Changing an antibody Fv against a histidine kinase

The target is a histidine kinase from the Terrabacteria group, possibly just one domain of it. All structures and effects on binding described here come from computation, not experiment.

Target sequence: MKVRVETIADLNETEIVVRCPERDEEVERVVSALGFFEKAVMARKDGRTFRIPPADIYYFEAVDDKTYVCLRKDVCETTMRLYEIESLFRGSTFLRVNRNTIVDAAKIRSFKSALNGRMEARLENGEAIEISRAYVSALKLMLGGRGK

Starting design: VH: DVQLQESGPSLVKPSQTLSLTCSVTGDSITHDEWSWIRKFPGNRLEYMGFVDSSGITDYNPSLKSRISITRDTSKNQYYLDLNSVTTEDTATYYCANLDRGYWGQGTLVTVSA VL: DIVLTQSPATLSVTPGNSVSLSCRASQSVNKNLHWYQQKSHESPRLLIKYASTRVSGIPSRFSGSGSGTDFTLSINSVETEDFGMYFCQQDRGDLITFGGGTKLEIK

Predicted complex (target, then binder):
Amino acid sequence: MKVRVETIADLNETEIVVRCPERDEEVERVVSALGFFEKAVMARKDGRTFRIPPADIYYFEAVDDKTYVCLRKDVCETTMRLYEIESLFRGSTFLRVNRNTIVDAAKIRSFKSALNGRMEARLENGEAIEISRAYVSALKLMLGGRGK
Amino acid sequence: DVQLQESGPSLVKPSQTLSLTCSVTGDSITHDEWSWIRKFPGNRLEYMGFVDSSGITDYNPSLKSRISITRDTSKNQYYLDLNSVTTEDTATYYCANLDRGYWGQGTLVTVSA
Amino acid sequence: DIVLTQSPATLSVTPGNSVSLSCRASQSVNKNLHWYQQKSHESPRLLIKYASTRVSGIPSRFSGSGSGTDFTLSINSVETEDFGMYFCQQDRGDLITFGGGTKLEIK
Repeated sequence: MKVRVETIADLNETEIVVRCPERDEEVERVVSALGFFEKAVMARKDGRTFRIPPADIYYFEAVDDKTYVCLRKDVCETTMRLYEIESLFRGSTFLRVNRNTIVDAAKIRSFKSALNGRMEARLENGEAIEISRAYVSALKLMLGGRGK
Repeated sequence: DVQLQESGPSLVKPSQTLSLTCSVTGDSITHDEWSWIRKFPGNRLEYMGFVDSSGITDYNPSLKSRISITRDTSKNQYYLDLNSVTTEDTATYYCANLDRGYWGQGTLVTVSA
Repeated sequence: DIVLTQSPATLSVTPGNSVSLSCRASQSVNKNLHWYQQKSHESPRLLIKYASTRVSGIPSRFSGSGSGTDFTLSINSVETEDFGMYFCQQDRGDLITFGGGTKLEIK
């Protein structure tokens, strides 16, 4: 896949054009990723509101009816509920892994089996996330079917 | 206000399939996790399983070979199928959103020859 | 599976007195323990979630405490409308489980 950037001085906004002989799975993944890049999560910390790019988010966690946006070393609060987050990020690397957690699978460094069909995921920032048995199959499919 | 209502037969014969419907009003079944719970004579509650916002299901291991939970998002309904019932499946069946504390009224299903 | 053991099975109390209901988990559930009330011919009613957080609309005479394996539901100055069954429920494990219940009845 070739990437080319053209500078056009009188253009009012940046454009991205996907030219392809046919709209196959690879093209669909590229289009989905571009839509993901345009999305952001608004979150609050210490009375301030931040626009959080999805690439900075390690996971979302719901605790006591509040939803937290967990970054590499920081935590903010969002007004979004988990089902809204799932809808916003459908087709991305974000995946529900238990009743209260949505993780960016791209941030998983490693994982191992745990008791009763569960798994443990180790994130790139060193945190550990428990994956409930109901969600293990979807995670494995996203990661290419490892861990039969 | 969110309301849940169970519907289905009150009497099922042994070896048949028990089929129940939960009709939800006031919220979408794609927003949360939606469950089936049953209460046996003697006040024992048993969690049966759920369907979540994405349609993922999981079931109580003791029922795994006999249970199916499905949904129809266009009707805002979700369903319980319990195969090969015996008299020990006689119970009051509830649909519920446990996280928000919403329960249906419950429906008594008797399994009898 | 995480077994929840409630005690006592039956608790007789005169209205106006206070009571405590116990729920013990076979392994730690952290604070993922919730309390329900169920009166005759009614659906369960969520009272307390996450061990100690009272649900909106629940009278302040209900309170919960505990973490890990030992949990308590307290009812100060029991009223006649409080009689019925009380259940604890956990959702820390992959399988949600309920306690066997405590029947609160008039003395």

Numbering runs sequentially along each chain. On the heavy chain, H31 lies against target Y83, while D32, E33 and D58 form salt bridges with target R81, R99 and R133. Its CDR-H2 also reaches target E86, A134 and Y135. The light chain meets target D64 and D65 through K49 and Y50, and target R99, R118, S132 and R133 through CDR-L3. Each variant is built on and compared with the reference, the best design so far.

What does heavy-chain D99E do? The CDR-H3 aspartate has no lasting contact with the target. The change is a predicted gain and enters the reference. The glutamate just grazes target R81, and light-chain T53 gains a hydrogen bond to target D64. A longer acid may suit the nearby arginines, though so faint a contact explains little.

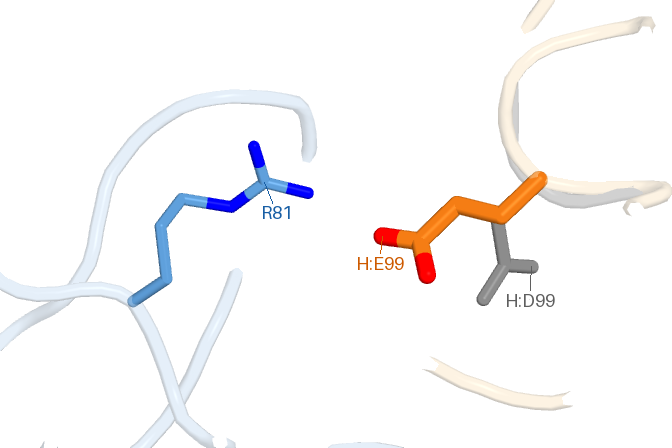
Heavy-chain D99E near target R81, with the old side chain gray, the new one orange and target residues blue. Only one of the repeated predictions is pictured each time, with dashes for its possible hydrogen bonds; a bond that most other predictions lack is treated as absent in the text.

How do heavy-chain T30A and light-chain T53I and D91L fare together? T30 in CDR-H1 brushes target Y83, T53 in CDR-L2 hydrogen-bonds to target D64, and D91 in CDR-L3 brushes target R99. The variant ranks lower and is dropped. A30 loses contact, and I53 and L91 only skim the target. Despite new light-chain contacts nearby, the T53 hydrogen bond and the salt bridge from heavy-chain D32 to target R81 are gone, which may account for the loss.

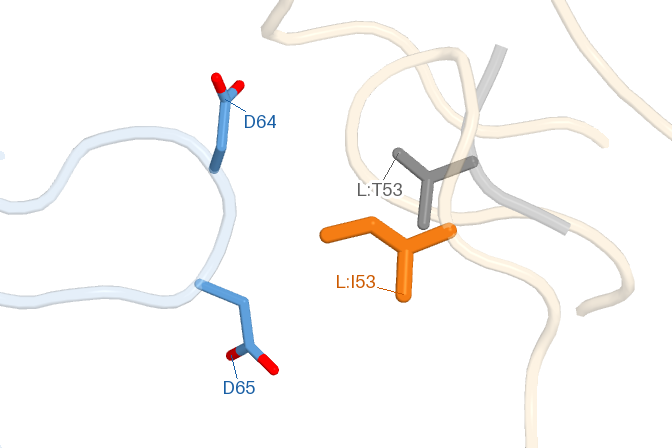
Light-chain T53I beside target D64 and D65.

What about heavy-chain H31N? This CDR-H1 histidine rests against target Y83 and hydrogen-bonds to it. The result is a large predicted loss. The variant cannot be placed reliably on the target, so its contacts are unknown. Asparagine can hydrogen-bond too, which suggests that the ring is what matters.

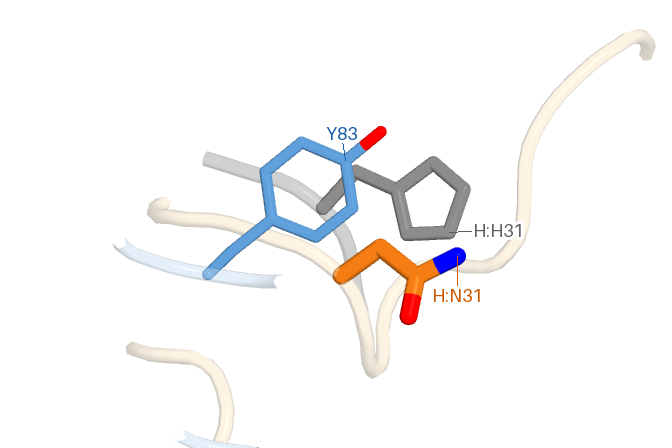
Heavy-chain H31N beside target Y83.

What happens with light-chain T53V alone? The threonine hydrogen-bonds to target D64. The change is predicted to impair binding. Valine makes no persistent contact, although light-chain D94 now leans against target S132. Since valine is similar in shape but lacks the hydroxyl, the missing hydrogen bond is the likely cause.

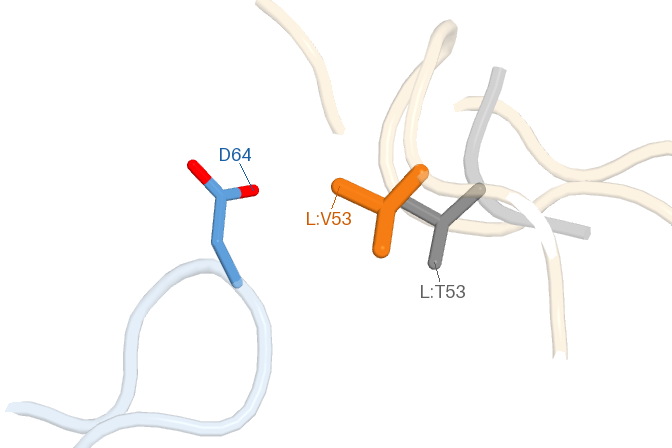
Light-chain T53V beside target D64.

How does the design respond to light-chain K49Q with I96T? Framework K49 forms a salt bridge with target D65, and I96 in CDR-L3 lies against target R99. This variant is expected to be a much weaker binder. No trustworthy model of the complex emerges. Losing either the positive charge or the hydrophobic contact could be responsible.

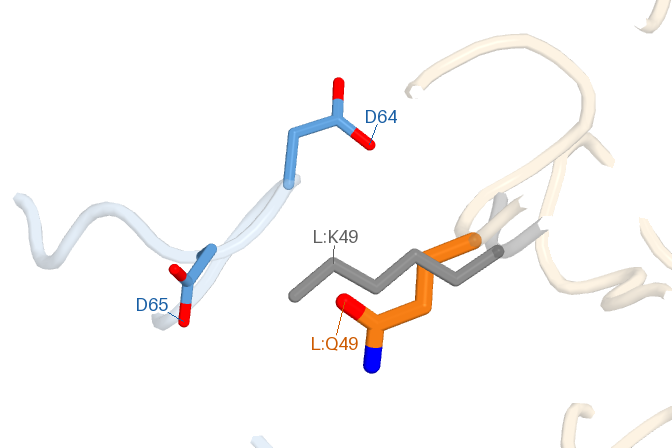
Light-chain K49Q beside target D64 and D65.

What comes of heavy-chain T30G with light-chain Y50W and T53S? T30 grazes target Y83, while Y50 and T53 in CDR-L2 meet target D64 through close contact and a hydrogen bond, respectively. The variant ranks far lower, and its position on the target is uncertain. Tryptophan may crowd the target loop, or glycine may loosen CDR-H1, but the effects cannot be separated.

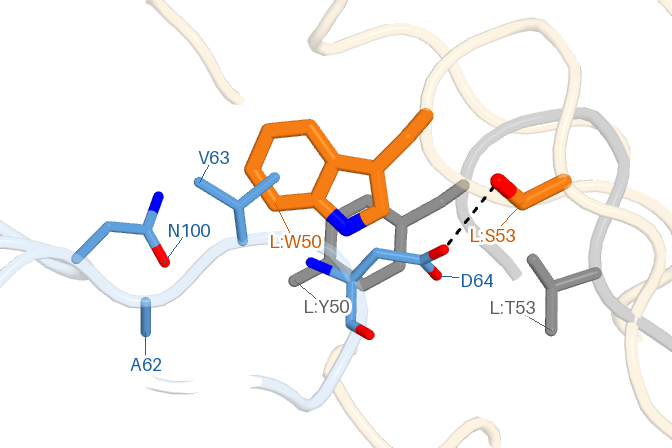
Light-chain Y50W and T53S near target A62, V63, D64 and N100.

And heavy-chain T30V with light-chain T53N? The two threonines again start out brushing target Y83 and hydrogen-bonding to target D64. The pair is predicted to be deleterious. N53 keeps the hydrogen bond and sits snugly against D64, while V30 loses contact. Keeping that bond is apparently not enough, and the cost could lie at either position.

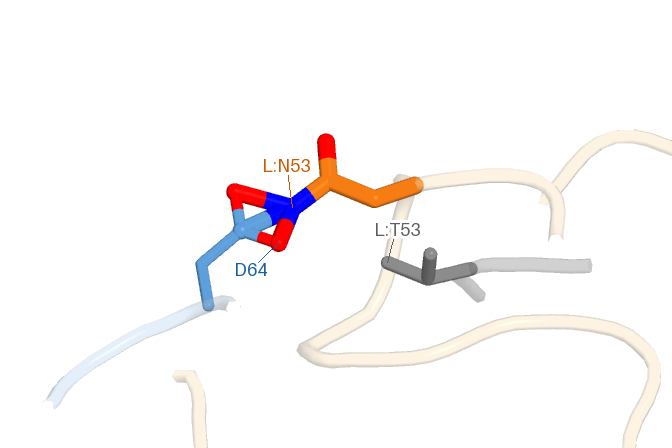
Light-chain T53N beside target D64.

What is the effect of heavy-chain D52E? This CDR-H2 aspartate hydrogen-bonds to target Y135 and sits near the like charge of target E86. Binding is predicted to be severely impaired, and no dependable arrangement is found. The extra length may disturb the hydrogen bond or push the two acids together.

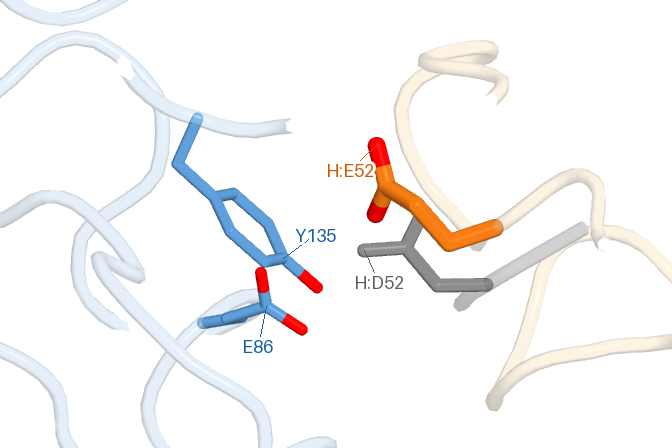
Heavy-chain D52E beside target E86 and Y135.

What follows from heavy-chain E33N and W34Y with light-chain R92K? In CDR-H1, E33 forms a salt bridge with target R99, and W34 has no regular target contact. R92 in CDR-L3 pairs with target E130 but lies near positive target R118. The variant ranks higher and becomes the reference. N33 hydrogen-bonds to the backbone of target R99, while Y34 and K92 stay clear of the target. Heavy-chain D27 and H31 gain bonds to target R81, and heavy-chain Y47 to target R99. These may outweigh several lost contacts, including the light-chain T53 hydrogen bond, but no single change can be credited.

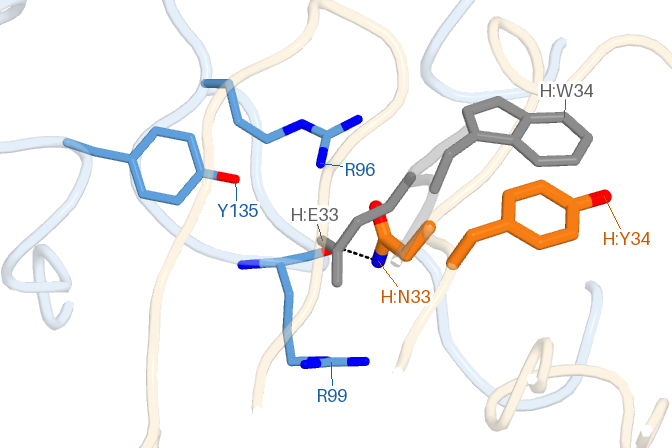
Heavy-chain E33N and W34Y near target R96, R99 and Y135.

Where do heavy-chain I56V and T57L lead? In CDR-H2, I56 nestles against target A134 and Y135, and T57 skims A134. The pair is predicted to be beneficial and is carried forward. The new side chains touch the same residues. Heavy-chain S54 gains a hydrogen bond to target E86, and heavy-chain P61 and light-chain D94 add contacts with target R133, while the heavy-chain Y47 bond disappears. The loop may be settling into a better fit.

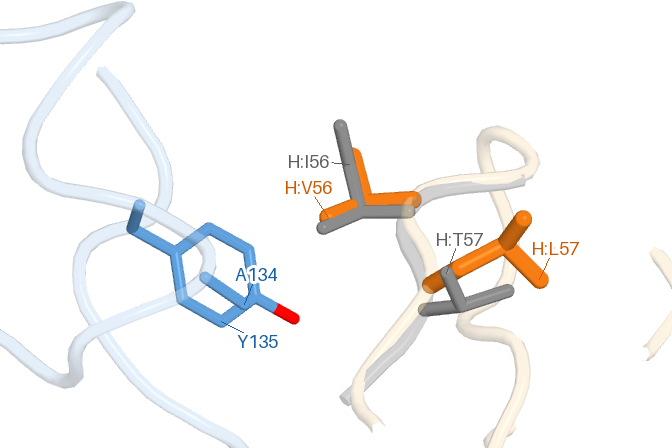
Heavy-chain I56V and T57L beside target A134 and Y135.

How do heavy-chain N33I, D52S and Y59F turn out? N33 bonds to the backbone of target R99, and Y59 uses its own backbone to bond to target R133. D52, still near target E86 and Y135, now also forms a salt bridge with target R96. A large predicted loss follows, with no reliable placement. Removing the polar bonds at 33 and 52 is a plausible cause, since phenylalanine could still make the backbone bond at 59.

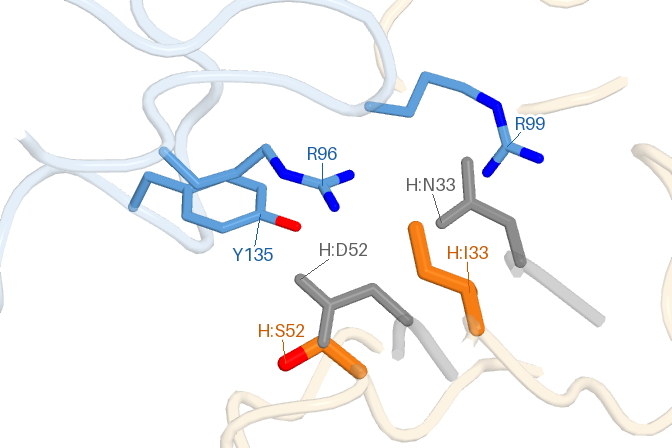
Heavy-chain D52S and N33I near target R96, R99 and Y135.

What does heavy-chain S54D bring? The CDR-H2 serine hydrogen-bonds to target E86. The variant is expected to be a weaker binder. Aspartate gains a salt bridge with target R90 but puts a negative charge beside E86, and that repulsion, with the lost hydrogen bond, probably dominates.

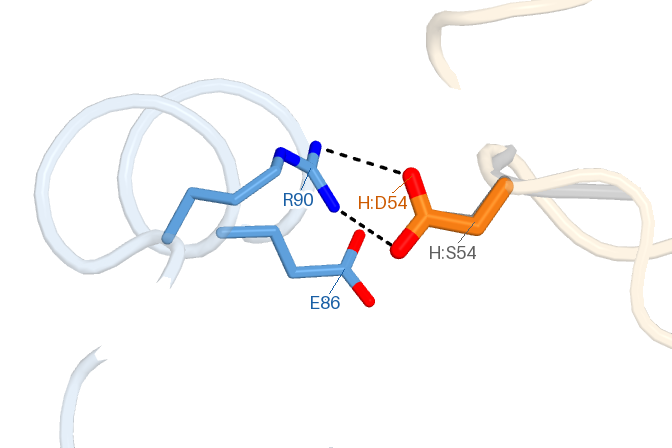
Heavy-chain S54D beside target E86 and R90.

What about heavy-chain N33E, V56I and E99G? N33 bonds to the backbone of target R99, V56 lies against target A134 and Y135, and E99 now forms a salt bridge with target R99. The combination ranks far lower. E33 pairs with target R99 and I56 keeps the valine's contacts, but G99 touches nothing consistently, and heavy-chain D52 loses its salt bridge to target R96. These losses, or a floppier CDR-H3, may be responsible.

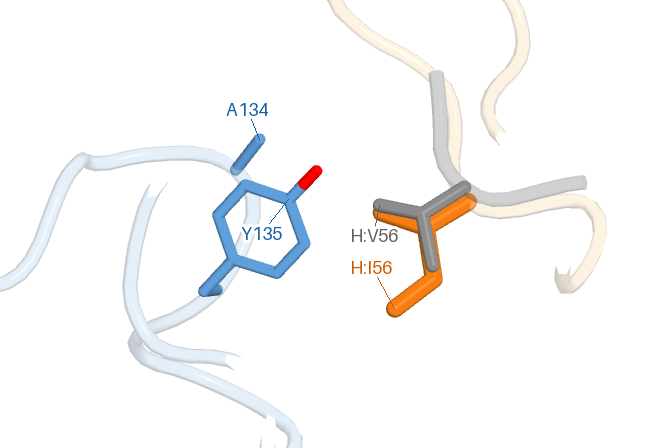
Heavy-chain V56I beside target A134 and Y135.

How do heavy-chain H31S and D52N compare with the reference? H31 rests against target Y83 and bonds through its backbone to target R81. D52 engages target R96 and Y135, near E86. The pair is predicted to be strongly deleterious, and the modelled complex is too uncertain to read. Losing the ring or the charge could each explain it.

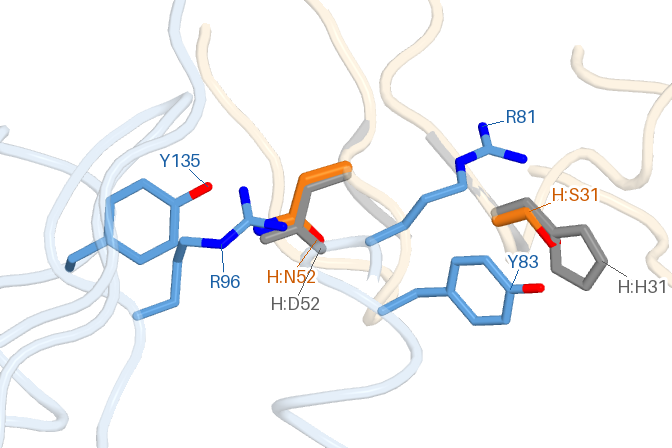
Heavy-chain D52N and H31S, with the variant laid onto the reference's pose, near target R81, Y83, R96 and Y135.

The best design overall carries heavy-chain E33N, W34Y, I56V, T57L and D99E, plus light-chain R92K. It ranks far higher than the start, and its interface is predicted with confidence.

Final design: VH: DVQLQESGPSLVKPSQTLSLTCSVTGDSITHDNYSWIRKFPGNRLEYMGFVDSSGVLDYNPSLKSRISITRDTSKNQYYLDLNSVTTEDTATYYCANLERGYWGQGTLVTVSA VL: DIVLTQSPATLSVTPGNSVSLSCRASQSVNKNLHWYQQKSHESPRLLIKYASTRVSGIPSRFSGSGSGTDFTLSINSVETEDFGMYFCQQDKGDLITFGGGTKLEIK

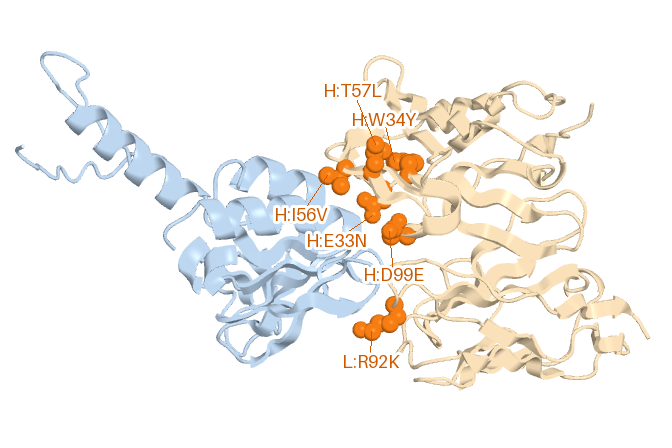
The whole final complex, with the target pale blue, the binder pale orange and side chains that differ from the start as orange spheres.

What does this target want from a binder? The predictions favor acids facing its arginines: heavy-chain D27 and D32 at target R81, heavy-chain D52 at target R96, heavy-chain E99 at target R99, and heavy-chain D58 and light-chain D94 at target R133. On the heavy chain, they also favor the H31 ring against target Y83, small neutral hydrogen-bond donors at 53 and 54 for target E86, and a compact hydrophobic residue at 56 over target A134 and Y135. Light-chain K49 and Y50 suit the acidic loop at target D64 and D65. Heavy-chain N33 and light-chain I96 also meet target R99, though neither is tested alone. The predictions argue against replacing heavy-chain H31, lengthening heavy-chain D52, or adding negative charge beside target E86.